Engineer: The target is a CsbD-like domain-containing protein: MDYLRIKGNWNELKGRAKQEWADLTDDDLLYEEGREDELLGRIQTRTGRTRDEIRDWFDRQLDML

The starting antibody Fv, with heavy (HC) and light (LC) chains each numbered sequentially, is: VH: EVQLQQSGAELVKPGSSVKISCKTSGDSFTIFRMNWVKQSHGKSLEWIGNIFSLFDYARYNQKFKGKATLTVDKSSSTAYIQLNSLTSEDSAVYYCARKPIGRKTLRAYAFDYWGQGTTLTVSS VL: DIVMTQSPASLSASVGDTVTITCRASEFIRNSLTWYQQKQGGSPQLLVYAASNLADAVPSRFSGSGSGTQFSLKINRLQPEDFGTYYCQHVSYSSSAFGGGTKLEIK

Predicted starting complex, target first:
Amino acid sequence: MDYLRIKGNWNELKGRAKQEWADLTDDDLLYEEGREDELLGRIQTRTGRTRDEIRDWFDRQLDML
Amino acid sequence: EVQLQQSGAELVKPGSSVKISCKTSGDSFTIFRMNWVKQSHGKSLEWIGNIFSLFDYARYNQKFKGKATLTVDKSSSTAYIQLNSLTSEDSAVYYCARKPIGRKTLRAYAFDYWGQGTTLTVSS
Amino acid sequence: DIVMTQSPASLSASVGDTVTITCRASEFIRNSLTWYQQKQGGSPQLLVYAASNLADAVPSRFSGSGSGTQFSLKINRLQPEDFGTYYCQHVSYSSSAFGGGTKLEIK
Repeated sequence: MDYLRIKGNWNELKGRAKQEWADLTDDDLLYEEGREDELLGRIQTRTGRTRDEIRDWFDRQLDML
Repeated sequence: EVQLQQSGAELVKPGSSVKISCKTSGDSFTIFRMNWVKQSHGKSLEWIGNIFSLFDYARYNQKFKGKATLTVDKSSSTAYIQLNSLTSEDSAVYYCARKPIGRKTLRAYAFDYWGQGTTLTVSS
Repeated sequence: DIVMTQSPASLSASVGDTVTITCRASEFIRNSLTWYQQKQGGSPQLLVYAASNLADAVPSRFSGSGSGTQFSLKINRLQPEDFGTYYCQHVSYSSSAFGGGTKLEIK
């Protein structure tokens, strides 16, 4: 079954995140399976967006993969 | 073998709340969105909303905002729907159904597995 | 919101007949259209995804066609086990809409 895997697509998602929020660094965007809430928190701290805004953005981006 | 196992039938009084569960086995819980669907008396299917368990993010059909709340417990691979302020119009069979993430596979355009349904009866 | 209009609402046919069920989307949805079969007492089951692809173990007498806004499900050489209700669906990551259903009764 050819289901999407986030880890295998992370470079693409990271690139899109930097285009959306230019202040993000590679350290802000470190992805580890099981630590997605920590990732959302770092993005929130850097960008000032709410958790729900960031979740909505990722939800939309994952659909476009 | 993927299975979506829903909690049992509910008979409740108007004005109360109910919480229906949907447990996933046989596959990863976090690579799918869980959808909830209402079917009243064998009539058309109505989409209630979905939840993406990985980021704990729910979206709702506007008709069901305020009526339904979707949650997940990732540790038990279980999705939930809570229905509030129940009336006889909420009596229906409720299904969970999963959808793959992304759009690179054509099966991502379908609900590939469905729960067995949970019958909710709200007595007047 | 996308509205799916399905017809007919009910259909009686004999074993061996060929029947066609149609579904129209209120706006362009490319090939993002799915068909389900629901037998009495059961959950909906996937028949056709992405307009024309048969799901696993679905007999070849079923076929889906269409794109854009107009879609059809065709059942050739109707069998007694084909009795039930058929639904079309459009789904995205953020929403879903079902047709009103077609109840297929076999004479």

Analyst: All structures and binding effects here are a model's predictions, presumably reasonable but not measured.

Engineer: What happens with HC Leu54→Met, Tyr57→Asp and Gly102→Tyr?

Analyst: The variant ranks far lower, with no reliable pose. In the parent, CDR-H2 Leu54 packs against target Ile6 and Glu36, while Tyr57 lies across target Asp52, Arg55, Asp56 and Asp59, hydrogen-bonding to Asp56. Another carboxylate there could be repelled, though the other substitutions may contribute.

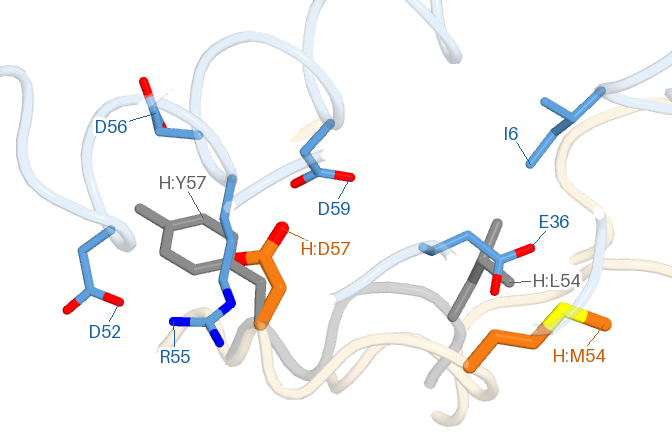
HC Tyr57→Asp and Leu54→Met overlaid on the parent pose near target Ile6, Glu36 and Asp56, with old side chains gray, new ones orange and target residues blue. Only one of the repeated predictions is pictured each time, with dashes for its possible hydrogen bonds; a bond that most other predictions lack is treated as absent in the text.

Engineer: And HC Phe32→Lys, Tyr57→Lys and Arg59→Pro?

Analyst: Predicted binding is much weaker, again without a credible pose. Parent Phe32 contacts target Tyr3, and Arg59 forms salt bridges with target Asp56 and Asp59. Proline cannot supply those bridges and may distort the backbone; Lys57 evidently doesn't rescue the combination.

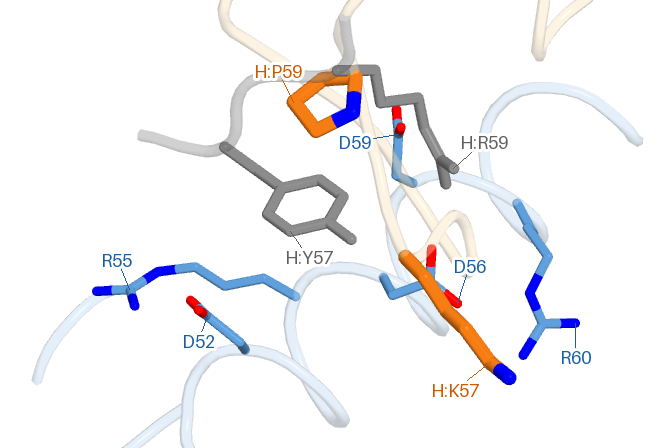
HC Tyr57→Lys and Arg59→Pro overlaid on the parent pose near target Asp56 and Asp59.

Engineer: What about HC Arg33→Pro, Phe55→Leu and Tyr57→Arg?

Analyst: It is far inferior by the score, and its placement is uncertain. Parent Arg33, in CDR-H1, engages both the carboxylate and backbone of target Asp59. Phe55 nestles among target Glu36, Leu40, Arg55, Phe58 and Leu62. Losing that charge pair or the ring's bulk could each be costly.

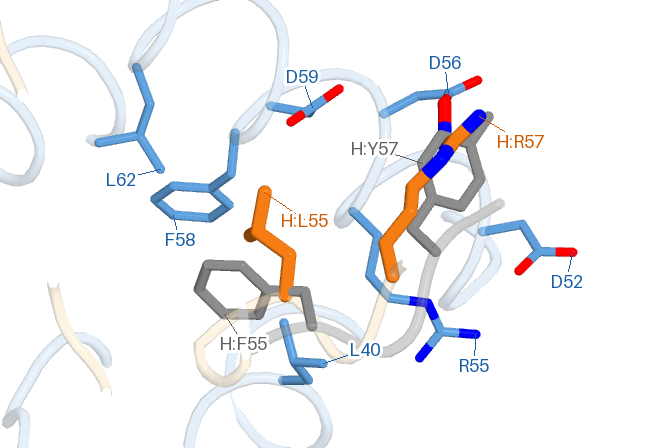
HC Phe55→Leu and Tyr57→Arg near target Leu40, Arg55, Phe58 and Asp59.

Engineer: How do HC Phe52→Tyr and Phe55→Tyr fare?

Analyst: They are predicted to destabilize the complex greatly, leaving no dependable pose. Both parent rings touch target Leu62, and an added hydroxyl may be hard to accommodate on this largely nonpolar surface.

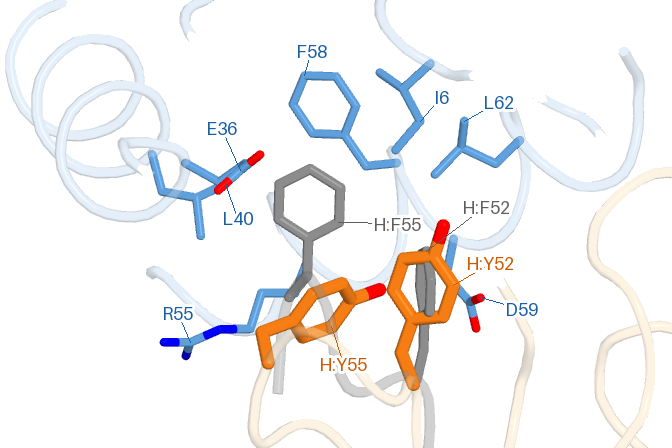
HC Phe52→Tyr and Phe55→Tyr overlaid on the parent pose near target Leu40, Phe58 and Leu62.

Engineer: Suppose HC Phe55→Tyr comes with Gly102→Tyr?

Analyst: That is a much poorer predicted binder, also with no trustworthy pose. Parent Gly102, in CDR-H3, grazes target Leu4, Leu62, Asp63 and Leu65, so a ring might crowd them. Both substitutions recur in low-ranking variants, but neither is isolated.

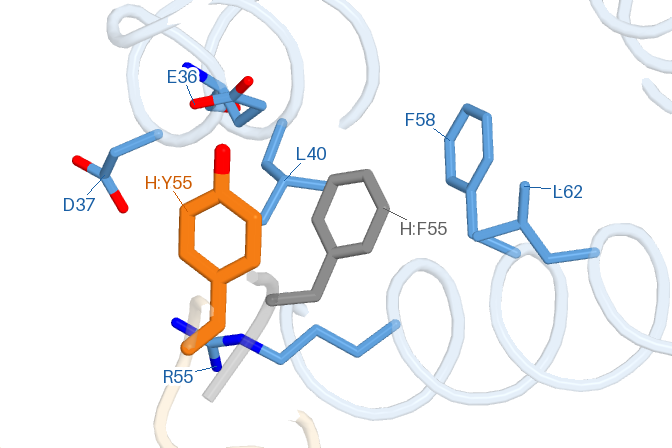
HC Phe55→Tyr overlaid on the parent pose near target Glu36, Leu40 and Phe58.

Engineer: What do HC Arg98→Phe and Arg103→Tyr do?

Analyst: The ranking hardly moves, so the parent stays. Arg98 only brushes target Tyr3, while Arg103 contacts target Asp63, Met64 and the Leu65 backbone. Neither replacement keeps a stable contact. The pose shifts, and gains such as a salt bridge from HC Lys74 to target Glu36 may offset the losses.

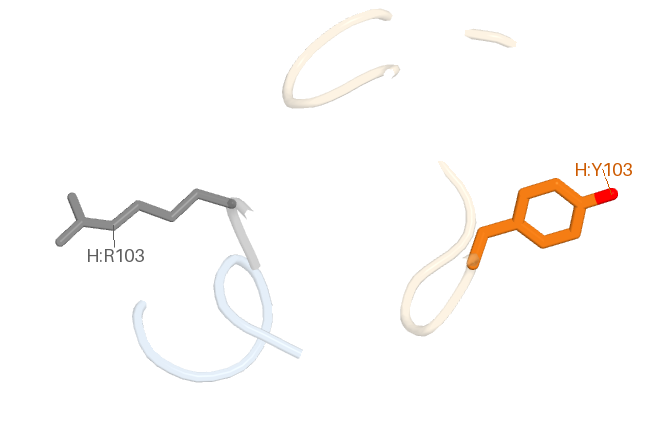
HC Arg103→Tyr, with the parent overlaid on the new pose and no target residue close enough to draw.

Engineer: And HC Ile31→Leu with Arg33→Tyr?

Analyst: Predicted binding is far weaker, and no pose is convincing. Parent Ile31 rests on target Tyr3. Tyrosine cannot reproduce Arg33's salt bridge to target Asp59, a plausible cause, although Leu31 may also matter.

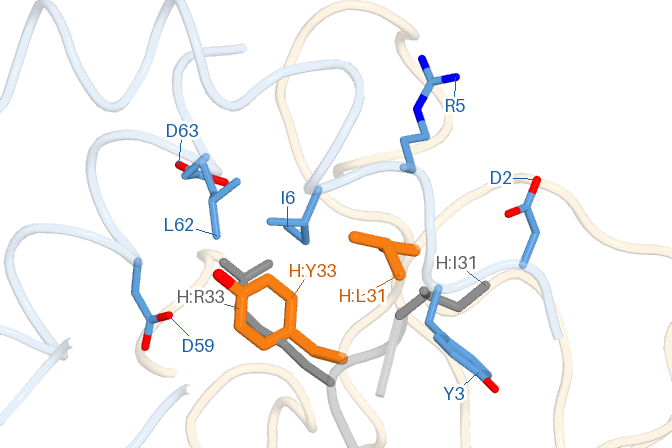
HC Arg33→Tyr and Ile31→Leu near target Tyr3, Ile6 and Asp59.

Engineer: What about HC Lys99→Arg and Arg103→Ser?

Analyst: The variant is about level with the parent, which stays. Arg99 forms a salt bridge to target Asp63, which lysine merely skims. In a shifted pose, Ser103 hydrogen-bonds to the backbone of target Asp63 and Met64, replacing Arg103's bond to Leu65. These new polar contacts bring no net benefit.

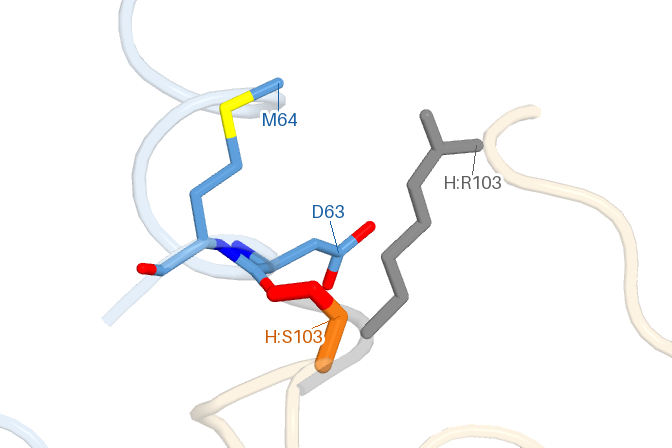
HC Arg103→Ser near target Asp63 and Met64, with the parent overlaid on the new pose.

Engineer: How does HC Tyr57→Leu with LC Ser94→Lys compare?

Analyst: It ranks higher and becomes the parent. Leu57 keeps packing against target Arg55 and Asp59 but loses the hydrogen bond to Asp56. LC position 94 has no persistent contact either way. Elsewhere, HC Ile31, Phe52 and Phe55 gain target Arg5, Ile6 and Leu39 respectively, so better seating may explain it.

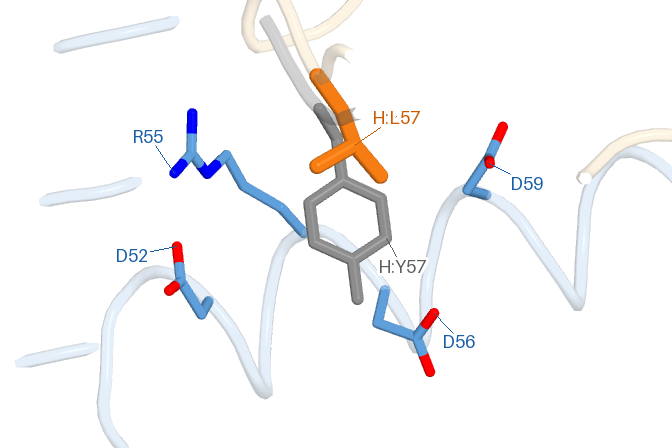
HC Tyr57→Leu near target Arg55, Asp56 and Asp59.

Engineer: Next, HC Ile31→Thr and Ile101→Leu?

Analyst: These are predicted to destabilize the complex considerably. The smaller, more polar Thr31 keeps target Tyr3 but loses Arg5, and Leu101 gives up isoleucine's packing on target Leu4. HC Arg98 also loses a hydrogen bond to target Tyr3. The grip on the target's N-terminal segment seems to loosen.

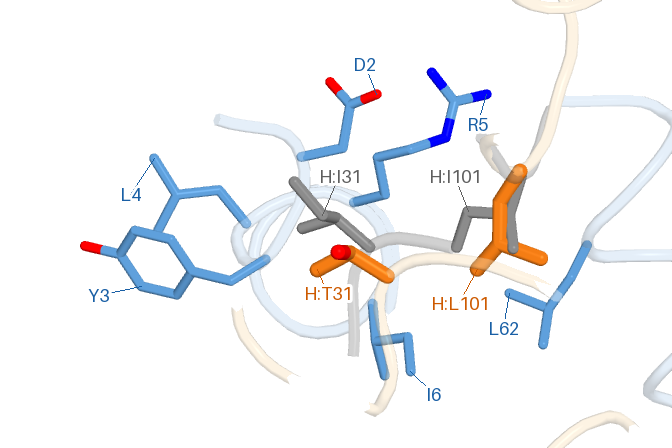
HC Ile31→Thr and Ile101→Leu near target Tyr3, Leu4 and Arg5.

Engineer: And HC Ile31→Phe alone?

Analyst: By the score, it is far inferior. The ring trades target Tyr3 and Arg5 for Ile6 and Tyr31, while HC Phe52 and Leu54 lose target Ile6. The extra bulk appears to displace neighboring contacts.

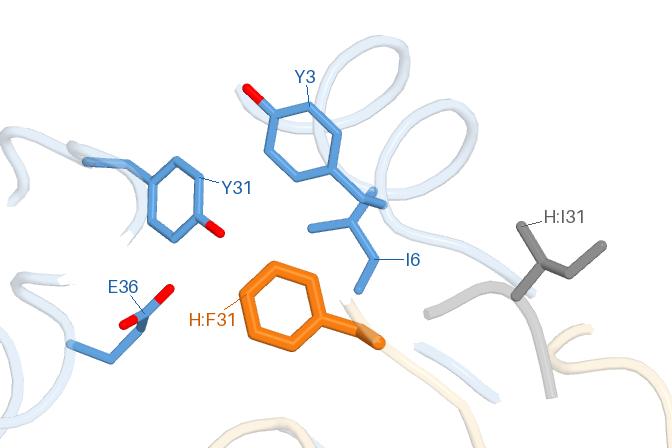
HC Ile31→Phe near target Tyr3, Ile6 and Tyr31, with the parent overlaid on the new pose.

Engineer: What does HC Phe52→Met do?

Analyst: It gives a better predicted binder, our new parent. Met52 keeps target Leu62 and exchanges Ile6 for Asp59. HC Ile31 moves from target Tyr3 and Arg5 onto Ile6 and Leu62, and HC Ile101 also reaches Leu62. A flexible nonpolar side chain may let its neighbors close around that leucine.

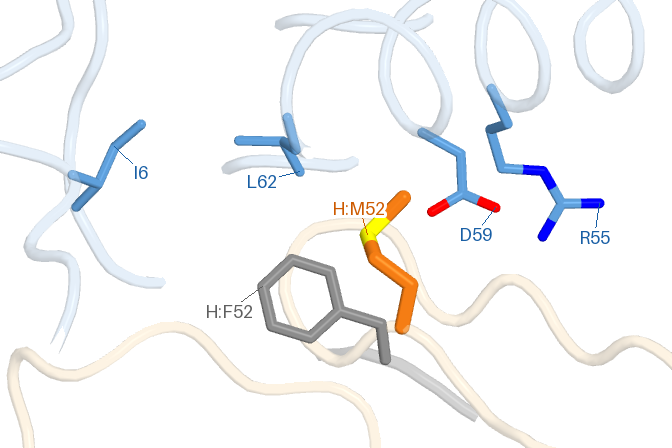
HC Phe52→Met near target Ile6, Asp59 and Leu62.

Engineer: How about HC Ser28→Gly and Thr30→Ser with LC Tyr93→Ile?

Analyst: That ranks much lower. The HC positions make at most glancing contacts before and after. In CDR-L3, Ile93 retains target Arg60 and Asp63 but loses tyrosine's contact with Asp59. Reduced coverage could be responsible, as could a more flexible CDR-H1.

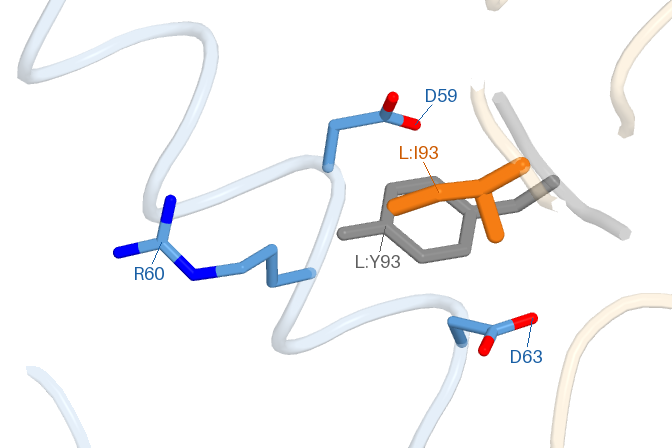
LC Tyr93→Ile near target Asp59, Arg60 and Asp63.

Engineer: And HC Gly26→Tyr, Leu57→Tyr and Tyr113→Asn?

Analyst: Predicted binding is stronger, and all three carry forward. The restored Tyr57 regains packing and a hydrogen bond with target Asp56. Tyr26 just brushes target Asp2, and Asn113 drops the contact with target Tyr3. The hydrogen bond may help, but an earlier variant improves while losing it, so credit is uncertain.

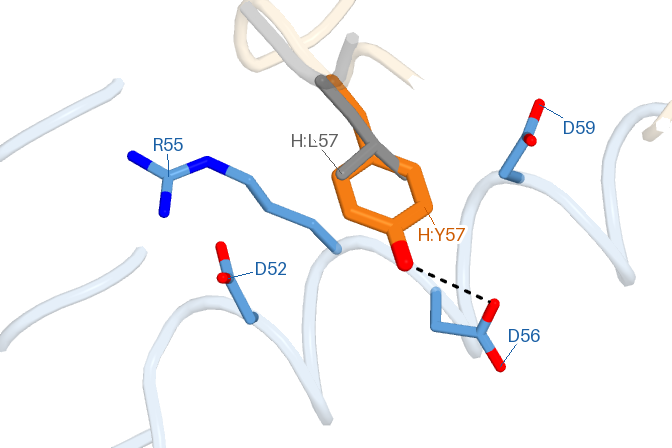
HC Leu57→Tyr near target Arg55, Asp56 and Asp59.

Engineer: What follows from HC Tyr57→Leu, Lys99→Met and Ile101→Leu?

Analyst: The variant is inferior by the score. Leu57 retains the packing but cannot hydrogen-bond to target Asp56, and Met99 loses a faint contact with target Asp63. Leu101 touches target Leu4 instead of Leu62, and HC Gly102 loses its backbone bond to Leu62. New polar contacts elsewhere apparently don't compensate.

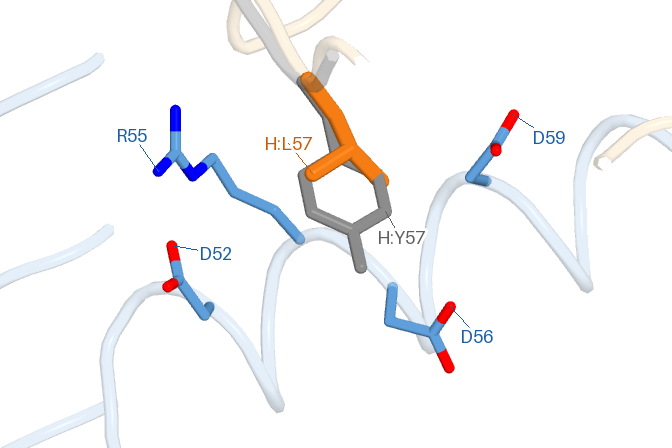
HC Tyr57→Leu near target Arg55, Asp56 and Asp59.

Engineer: And HC Ile31→Phe, Tyr57→Leu and Lys104→Gly?

Analyst: It is a far poorer predicted binder. Phe31 keeps target Ile6 and Leu62 and adds Leu4, but Leu57 loses target Asp56 and Gly104 scarcely reaches target Leu65, where lysine packs. HC Arg103's salt bridge to target Asp63 disappears, while HC Arg33 gains one. Phe31 is suspect, given its earlier result alone.

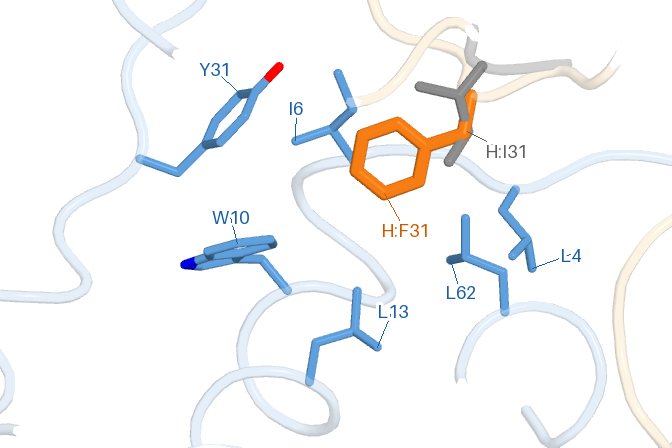
HC Ile31→Phe near target Leu4, Ile6 and Leu62.

Engineer: Which design comes out best overall?

Analyst: The one carrying HC Gly26→Tyr, Phe52→Met and Tyr113→Asn plus LC Ser94→Lys, with HC Tyr57 restored. It ranks far higher than the start and has a confidently predicted interface: VH: EVQLQQSGAELVKPGSSVKISCKTSYDSFTIFRMNWVKQSHGKSLEWIGNIMSLFDYARYNQKFKGKATLTVDKSSSTAYIQLNSLTSEDSAVYYCARKPIGRKTLRAYAFDNWGQGTTLTVSS VL: DIVMTQSPASLSASVGDTVTITCRASEFIRNSLTWYQQKQGGSPQLLVYAASNLADAVPSRFSGSGSGTQFSLKINRLQPEDFGTYYCQHVSYKSSAFGGGTKLEIK

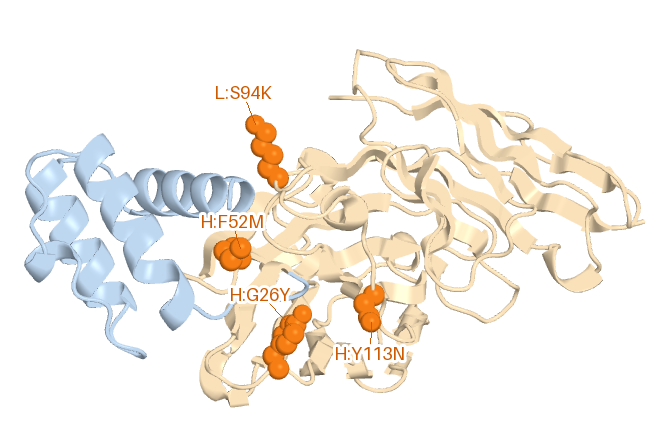
The final complex, with the target pale blue, the binder pale orange and side chains differing from the start as orange spheres.

Engineer: What does this target want from a binder?

Analyst: The predictions favor nonpolar packing beside an acidic patch. HC Ile31, Met52, Leu54 and Ile101 gather around target Leu62, with Ile31 and Leu54 also covering Ile6. HC Phe55 sits against target Leu39, Leu40 and Phe58. HC Arg33 and Arg59 supply positive charge for target Asp59, with Arg59 also reaching Asp56. HC position 57 accommodates tyrosine or leucine, and LC Tyr93 covers target Asp59, Arg60 and Asp63. HC residues 102 to 104 hold the target's C-terminal end, partly through backbone bonds, and position 103 tolerates change.

The clearest thing to avoid is phenylalanine at HC 31, where isoleucine is favored over the bulkier ring. Evidence from combined substitutions also argues against removing HC Arg33 or Arg59, replacing Phe55, placing a charge at 57, leucine at 101 or tyrosine at 102.